Client: Which surface does this minibinder cover on the antitoxin SocA-like Panacea domain-containing protein from Coriobacteriia?

Target: MASILDVAEYILEKTGYVSTMKLQKLAFYSNALSLVETHRPLFPETFQAWVNGPVSLELYRRHRGRFIIGPGDIAPNPKIVQPLSEHERSFVDRTLHVLGDYEGDQLSGLSHGEAPWSDARQGCGDSDRCSVVISNEAIEGFYASRRCDNPLFLGGEN

Starting binder: MSRARRRRRAALREFAASQGVDSDEVVDLMLEAHEQAYGEPDDDPTEAQLRFAFNEVMFQAEFEQ

Modelled complex:
Amino acid sequence: MASILDVAEYILEKTGYVSTMKLQKLAFYSNALSLVETHRPLFPETFQAWVNGPVSLELYRRHRGRFIIGPGDIAPNPKIVQPLSEHERSFVDRTLHVLGDYEGDQLSGLSHGEAPWSDARQGCGDSDRCSVVISNEAIEGFYASRRCDNPLFLGGEN
Amino acid sequence: MSRARRRRRAALREFAASQGVDSDEVVDLMLEAHEQAYGEPDDDPTEAQLRFAFNEVMFQAEFEQ
């Protein structure tokens, strides 16, 4: 099973420099795509329902203090990341194809309109940091459902 | 500090104030975020650039609470 750091490094190799908010959301949606298609997460790390959308603490620790991040920045020691399989890369490639032109604030706004994040926020103060984990069941359940209108999950037909 | 940089800082402060934030620390971080994303342009920041800098700074401020 890949780690979120393996996935983030692959995202950065494909995108070049991006905002750290954008990186977090692209990792979130890549994992959501794996959950919908395979019933398994892409990586074991989880996302918390922060005010500005889903955030992985493990990934945040690697980019903390940076606003723009690029290839190699997540892993100064390259031995802590491993290459993704072709199947694992496919989730990232499809996420980038559909959502890659969105900026970080647009991706944050997209997540705010979706049940996995909004339901998890019900246990938090509106403006406070929240450590509530967005469960894999909530993620898979919403993004596989008819209620989801996110273009990543619409199957490529318009 | 260059005149262009002072104008960028002034624009960032004005944007932060429009969002209800009056903090030199936030404005300085916004300038840093803007420079990381756009370098040192001579042109005044666009609204999209101001919003980007503000949103990225406030995103990280959430963790530091």

Consultant: A patch of helices and loops. The binder's second helix lies against the target's Phe67 and Ile68, while its third runs from Ser19 and Met21 to Trp50 and Arg129. These structures and all binding outcomes are computed, with nothing measured.

Client: What happens with A37F, E62T and F63T?

Consultant: Ala37 touches the target's Ile68, Glu62 its Trp50, Val51 and Arg129, and Phe63 its Trp50, Leu57, Tyr60 and Arg64. The predicted effect is strongly negative. No reliable pose emerges, and no single swap can be blamed.

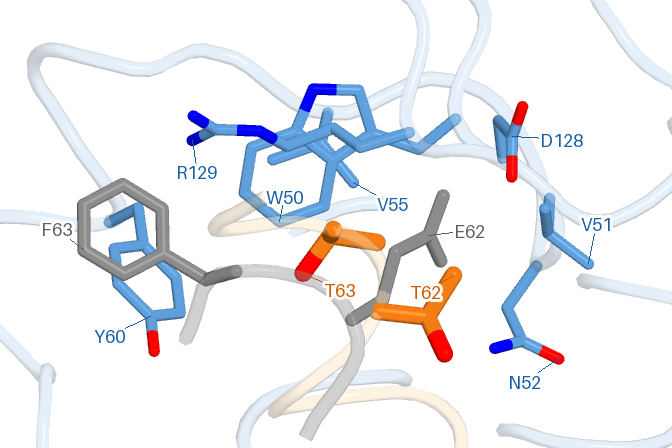
E62T and F63T, overlaid on the earlier pose near target Trp50 and Arg129, with old side chains gray, new ones orange and target residues blue. These views use one predicted model apiece and draw its polar contacts as dashes; the text counts only contacts that most of the models share.

Client: And Q60Y alone?

Consultant: Gln60 hydrogen-bonds to the target backbone at Gly65 and Arg66 and rests on Phe67. The variant is a poorer predicted binder, with an uncertain pose. Tyrosine may be too large here.

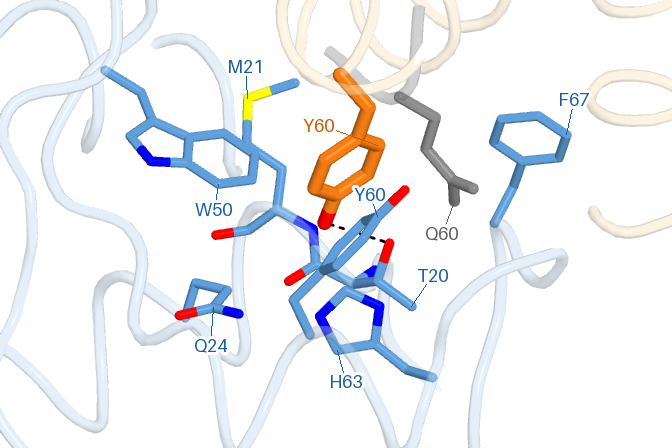
Q60Y with target Tyr60, His63 and Phe67.

Client: What about E56D?

Consultant: Glu56 hydrogen-bonds to the target's Ser19 and the backbone of Met21. The predicted effect is negative, and the placement becomes unclear. Aspartate keeps the charge but, one carbon shorter, may not reach those partners.

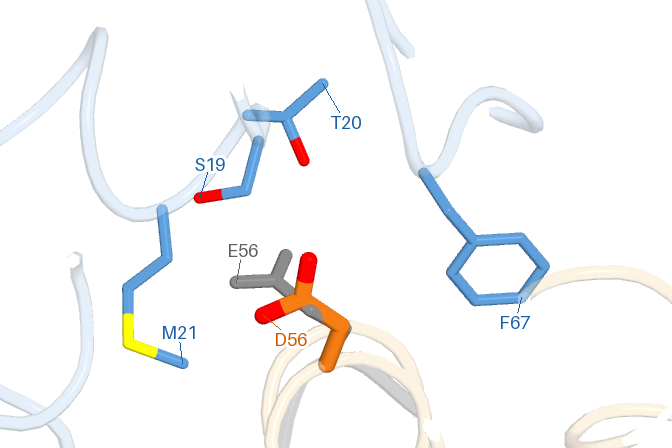
E56D with target Ser19, Thr20 and Met21.

Client: How does A33T fare with E64W?

Consultant: Ala33 sits against the target's Phe67, and Glu64 forms a salt bridge with its Arg64. This is a much poorer predicted binder, without a trustworthy pose. Losing the charge pair or crowding Phe67 could each contribute.

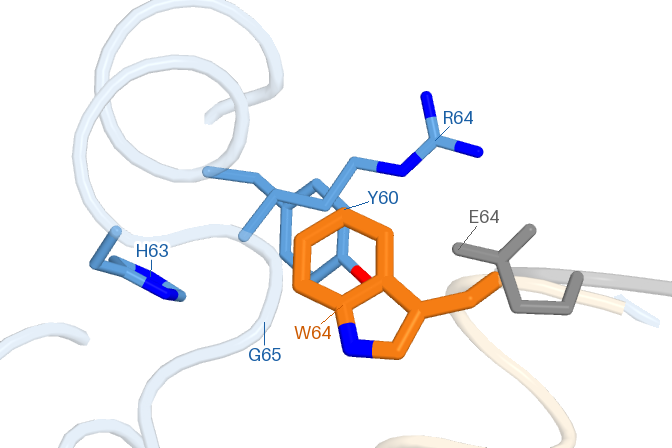
E64W, overlaid on the earlier pose near target Tyr60 and Arg64.

Client: And L29M with Q60L?

Consultant: Both original residues touch the target's Phe67, and Gln60 also bonds to the loop backbone. Together the swaps have a negative predicted effect and leave the pose unresolved. Leucine's side chain cannot hydrogen-bond, though methionine may share responsibility.

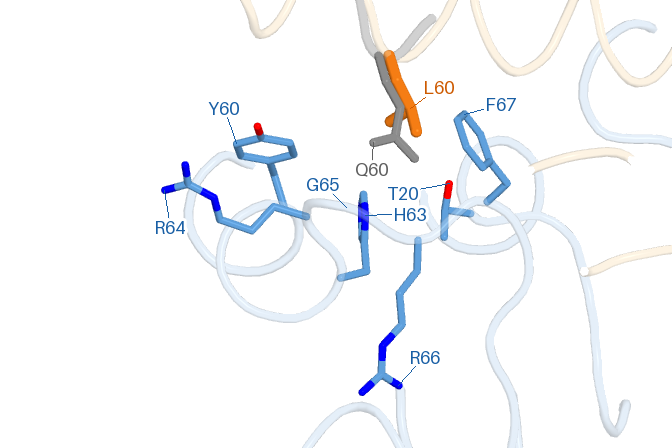
Q60L with target Gly65, Arg66 and Phe67.

Client: What of N55K, Q60Y and Q65S?

Consultant: Asn55 hydrogen-bonds to the target's Asp105, Gln60 holds the Gly65 loop, and Gln65 only grazes Ser127 through Arg129. The result is a far poorer predicted binder with no dependable pose. Tyrosine is already unfavorable alone, and the other swaps fail to rescue it.

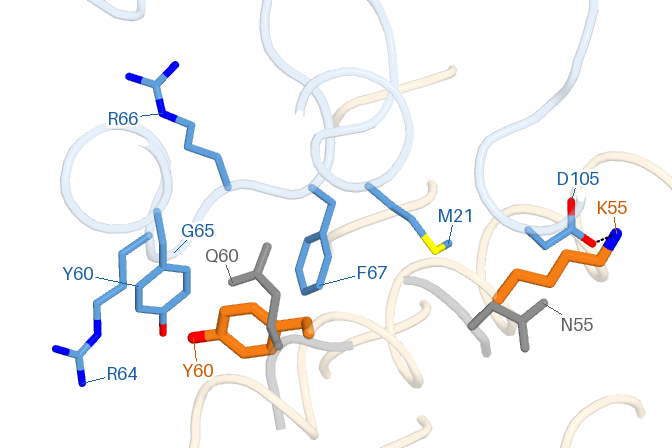
Q60Y and N55K with target Phe67 and Asp105.

Client: Next, A11L, A61L and F63G?

Consultant: Neither alanine has a lasting target contact, while Phe63 lies against the target's Trp50, Leu57, Tyr60 and Arg64. The predicted effect is strongly positive, so this becomes the working design. Gly63 hydrogen-bonds through its backbone to the target's Arg129, and the leucines make no stable contact. The binder's Phe59 gains the target's Trp50 and Tyr60, while Gln60 trades its Arg66 bond for a backbone bond to that tyrosine. Removing the ring may let the helix settle better, but this trial cannot apportion credit.

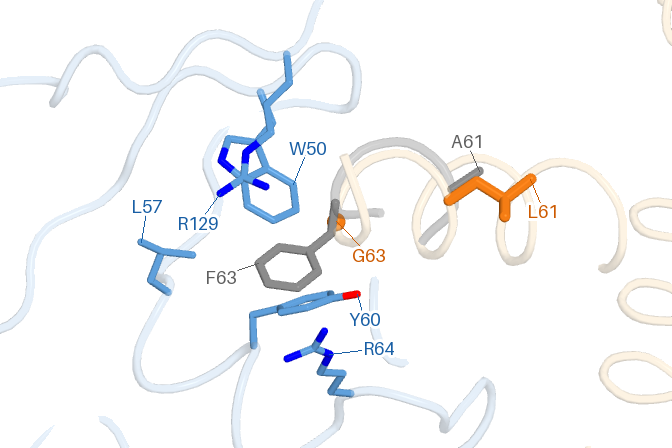
F63G and A61L with target Trp50, Tyr60 and Arg129.

Client: What do Y38F and G63F do?

Consultant: Tyr38 has no persistent target contact, and Gly63 has its bond to the target's Arg129. They make a much poorer predicted binder. The restored ring regains its old neighbors, but Phe59 loses the target's Trp50, and Glu56 loses bonds to Thr20 and Met21. The ring seems to displace more useful contacts, although Y38F is not tested separately.

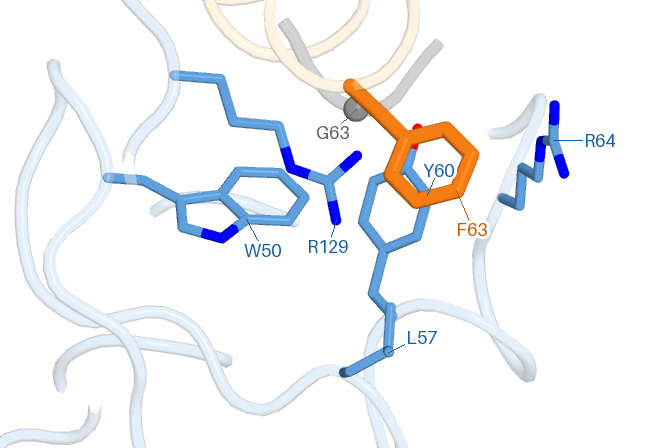
G63F with target Trp50, Leu57, Tyr60 and Arg64.

Client: And Q60R with E62D?

Consultant: Gln60 meets the target's Tyr60, Gly65 and Phe67. Glu62 touches its Trp50 and Arg129 and hydrogen-bonds to Val51 and Asn52. Here the predicted effect is negative. Arg60 bonds to the Gly65 backbone, while Asp62 keeps the backbone bonds but loses Arg129 and the Asn52 side chain, plausibly through shorter reach. The binder's Glu56 and Phe59 also lose contacts, and either swap could be responsible.

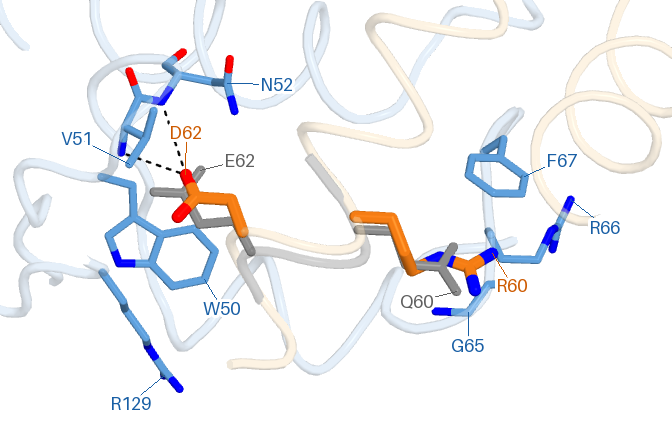
E62D and Q60R with target Asn52, Phe67 and Arg129.

Client: How about E56V and G63Q?

Consultant: Glu56 bonds to the target's Ser19, Thr20 and Met21, and Gly63 to its Arg129. A large negative effect is predicted, with no settled pose. Valine cannot replace the carboxylate's bonds, and glutamine may add unwelcome bulk.

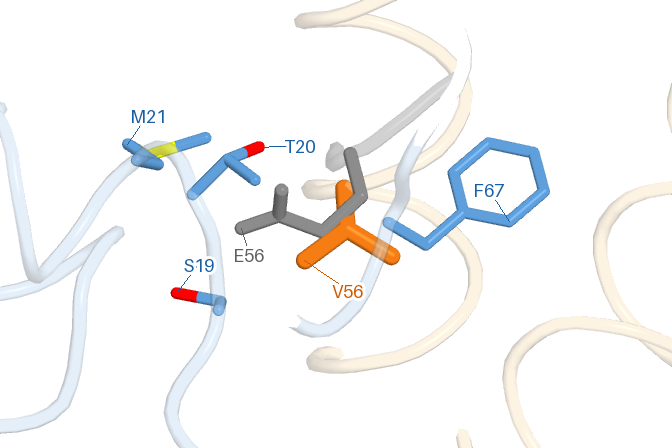
E56V with target Ser19, Thr20 and Met21.

Client: V57Y, M58D and F59L?

Consultant: Val57 touches the target's Phe67, and Met58 brushes its Asn52. Phe59 nestles among its Thr20, Met21, Trp50, Val55, Tyr60 and His63. The combination is a far poorer predicted binder, and its pose is uncertain. Leucine may underfill that pocket, but the other swaps confound the explanation.

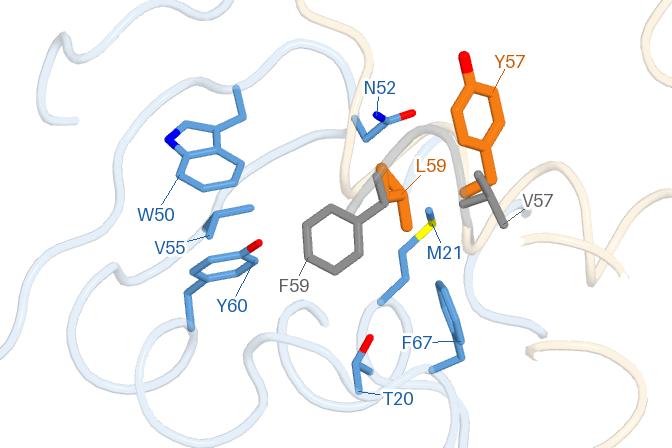
F59L and V57Y, overlaid on the earlier pose near target Met21, Trp50 and Phe67.

Client: What does Q60H do?

Consultant: Gln60 has its backbone bond to the target's Tyr60 and touches Gly65 and Phe67. Histidine gives a better predicted binder and joins the working design. It keeps only Phe67, while the binder's Asn55 gains packing on the target's Asp105 and Phe59 on Asn52. A compact polar ring may fit where the larger tyrosine does not.

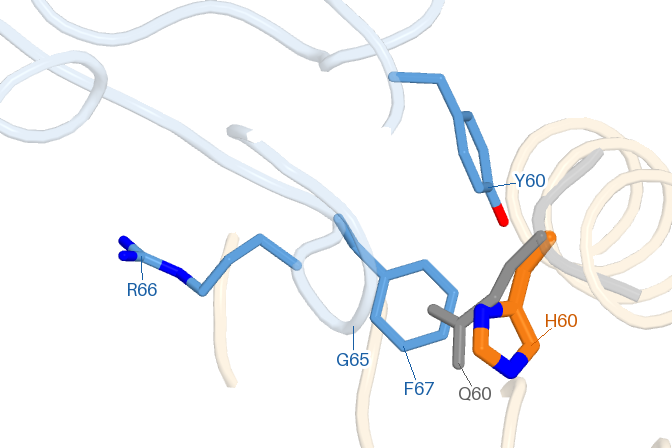
Q60H with target Tyr60, Gly65 and Phe67.

Client: And V57A?

Consultant: Val57 leans on the target's Phe67. Trimming it has a negative predicted effect. Alanine scarcely reaches the ring, and the binder's Glu56 gives up packing on the target's Ser19 for Phe67. Valine's extra nonpolar surface probably matters.

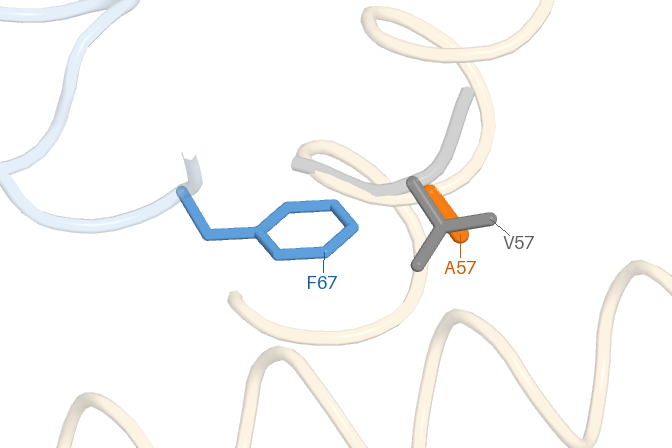
V57A with target Phe67.

Client: What about V27A with F52L?

Consultant: Val27 has no regular target contact, and Phe52 lies against the target's Ser19 and Ile68. The predicted effect is positive, and both swaps enter the working design. Leu52 only skims Ile68, and Asn55 loses its hydrogen bond to the target's Asp105. However, Glu56 gains the target's Thr20 backbone and Phe67, and Phe59 gains Gln24. Less bulk may improve the seating, though neither swap is isolated.

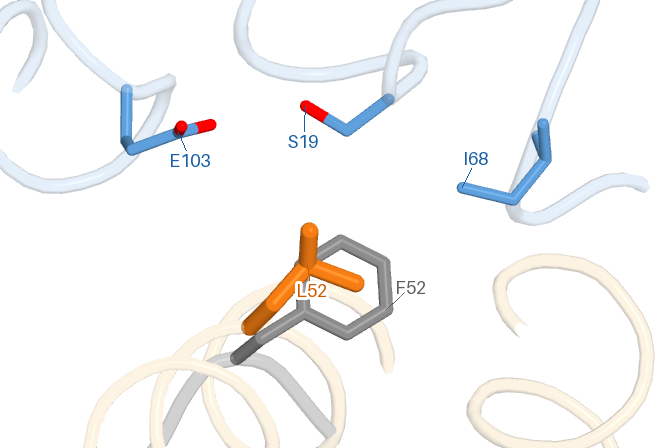
F52L with target Ser19 and Ile68.

Client: And N55E?

Consultant: Asn55 rests against the target's Asp105. Glutamate makes a poorer predicted binder. The contact persists, so repulsion between neighboring acids is a likely reason.

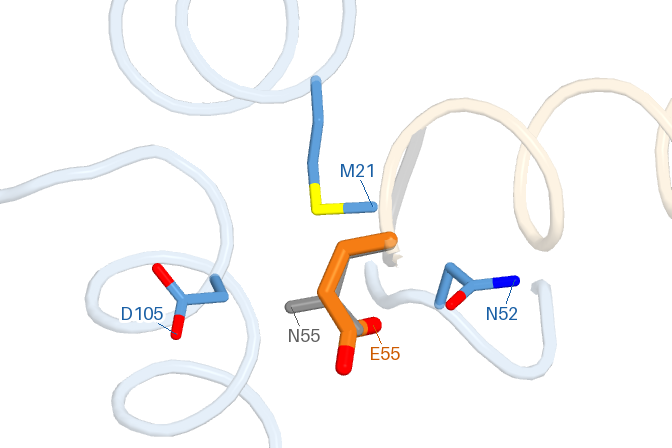
N55E with target Met21, Asn52 and Asp105.

Client: How does E56S fare?

Consultant: Glu56 bonds to the target's Ser19, Thr20 and Met21 and touches Phe67. The predicted effect is negative and large. Serine retains only Phe67. The binder's Asn55 recovers its bond, but Phe59 loses the target's Gln24 and Asn52. As with aspartate, the side chain is probably too short.

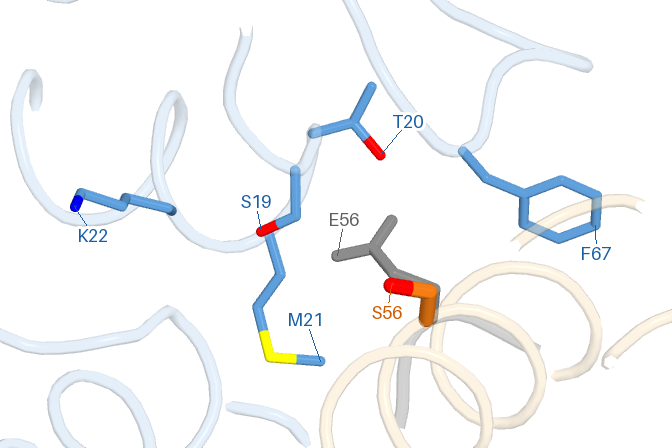
E56S with target Ser19, Thr20, Met21 and Phe67.

Client: And L29F?

Consultant: Leu29 contacts the target's Phe67. The predicted effect is about neutral, so leucine stays. Phenylalanine touches the same ring, suggesting that either hydrophobic side chain serves.

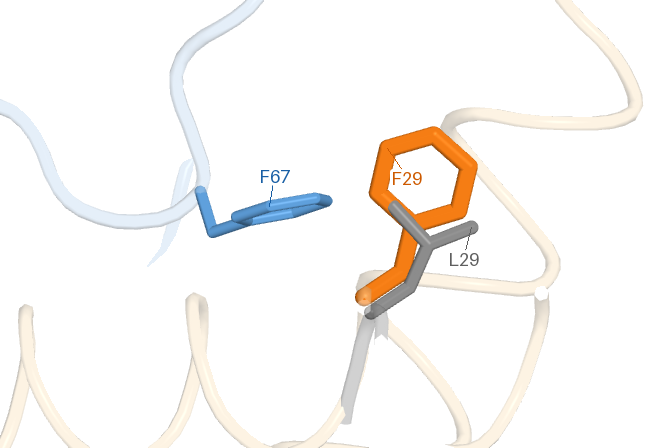
L29F with target Phe67.

Client: What about Q36R, R51N and F59H?

Consultant: Gln36 hydrogen-bonds to the target backbone at Phe67 and Ile68, Arg51 hardly reaches its Asp105, and Phe59 fills the pocket beside Trp50. This is a much poorer predicted binder, lacking a credible pose. Losing the amide or putting a polar ring in that pocket could explain it.

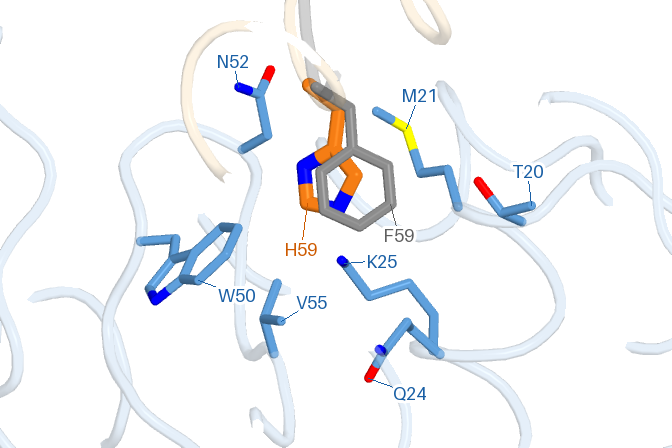
F59H, overlaid on the earlier pose near target Met21, Gln24 and Trp50.

Client: Which design comes out best overall?

Consultant: The one carrying A11L, V27A, F52L, Q60H, A61L and F63G. It is a far better predicted binder than the start, with a confidently modelled interface.

Its sequence: MSRARRRRRALLREFAASQGVDSDEVADLMLEAHEQAYGEPDDDPTEAQLRLAFNEVMFHLEGEQ

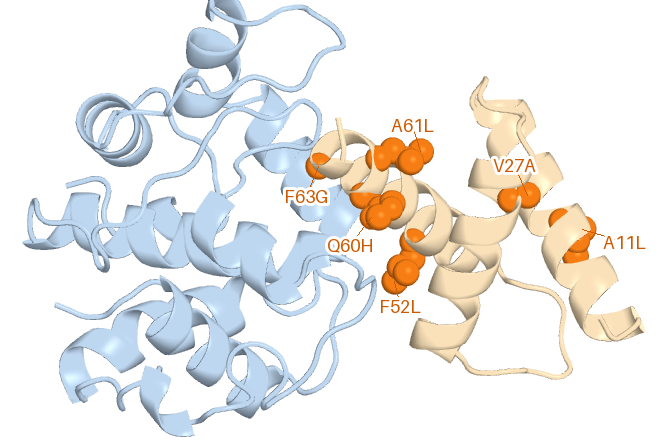
The final complex, with the target pale blue, the binder pale orange and side chains differing from the start as orange spheres.

Client: So what does this target want?

Consultant: The predictions favor glutamate at binder position 56, reaching the target's Ser19 through Met21, and valine at 57 and histidine at 60 against its Phe67. Binder position 29 accepts leucine or phenylalanine. Evidence from combined swaps also favors phenylalanine at 59 in the Trp50 pocket, glycine at 63, perhaps leucine at 52, and keeping Gln36, Glu62 and Glu64 for their polar contacts. On the binder, the predictions argue against shortening 56 or 57, an acid at 55, tyrosine at 60 and, probably, bulk at 63.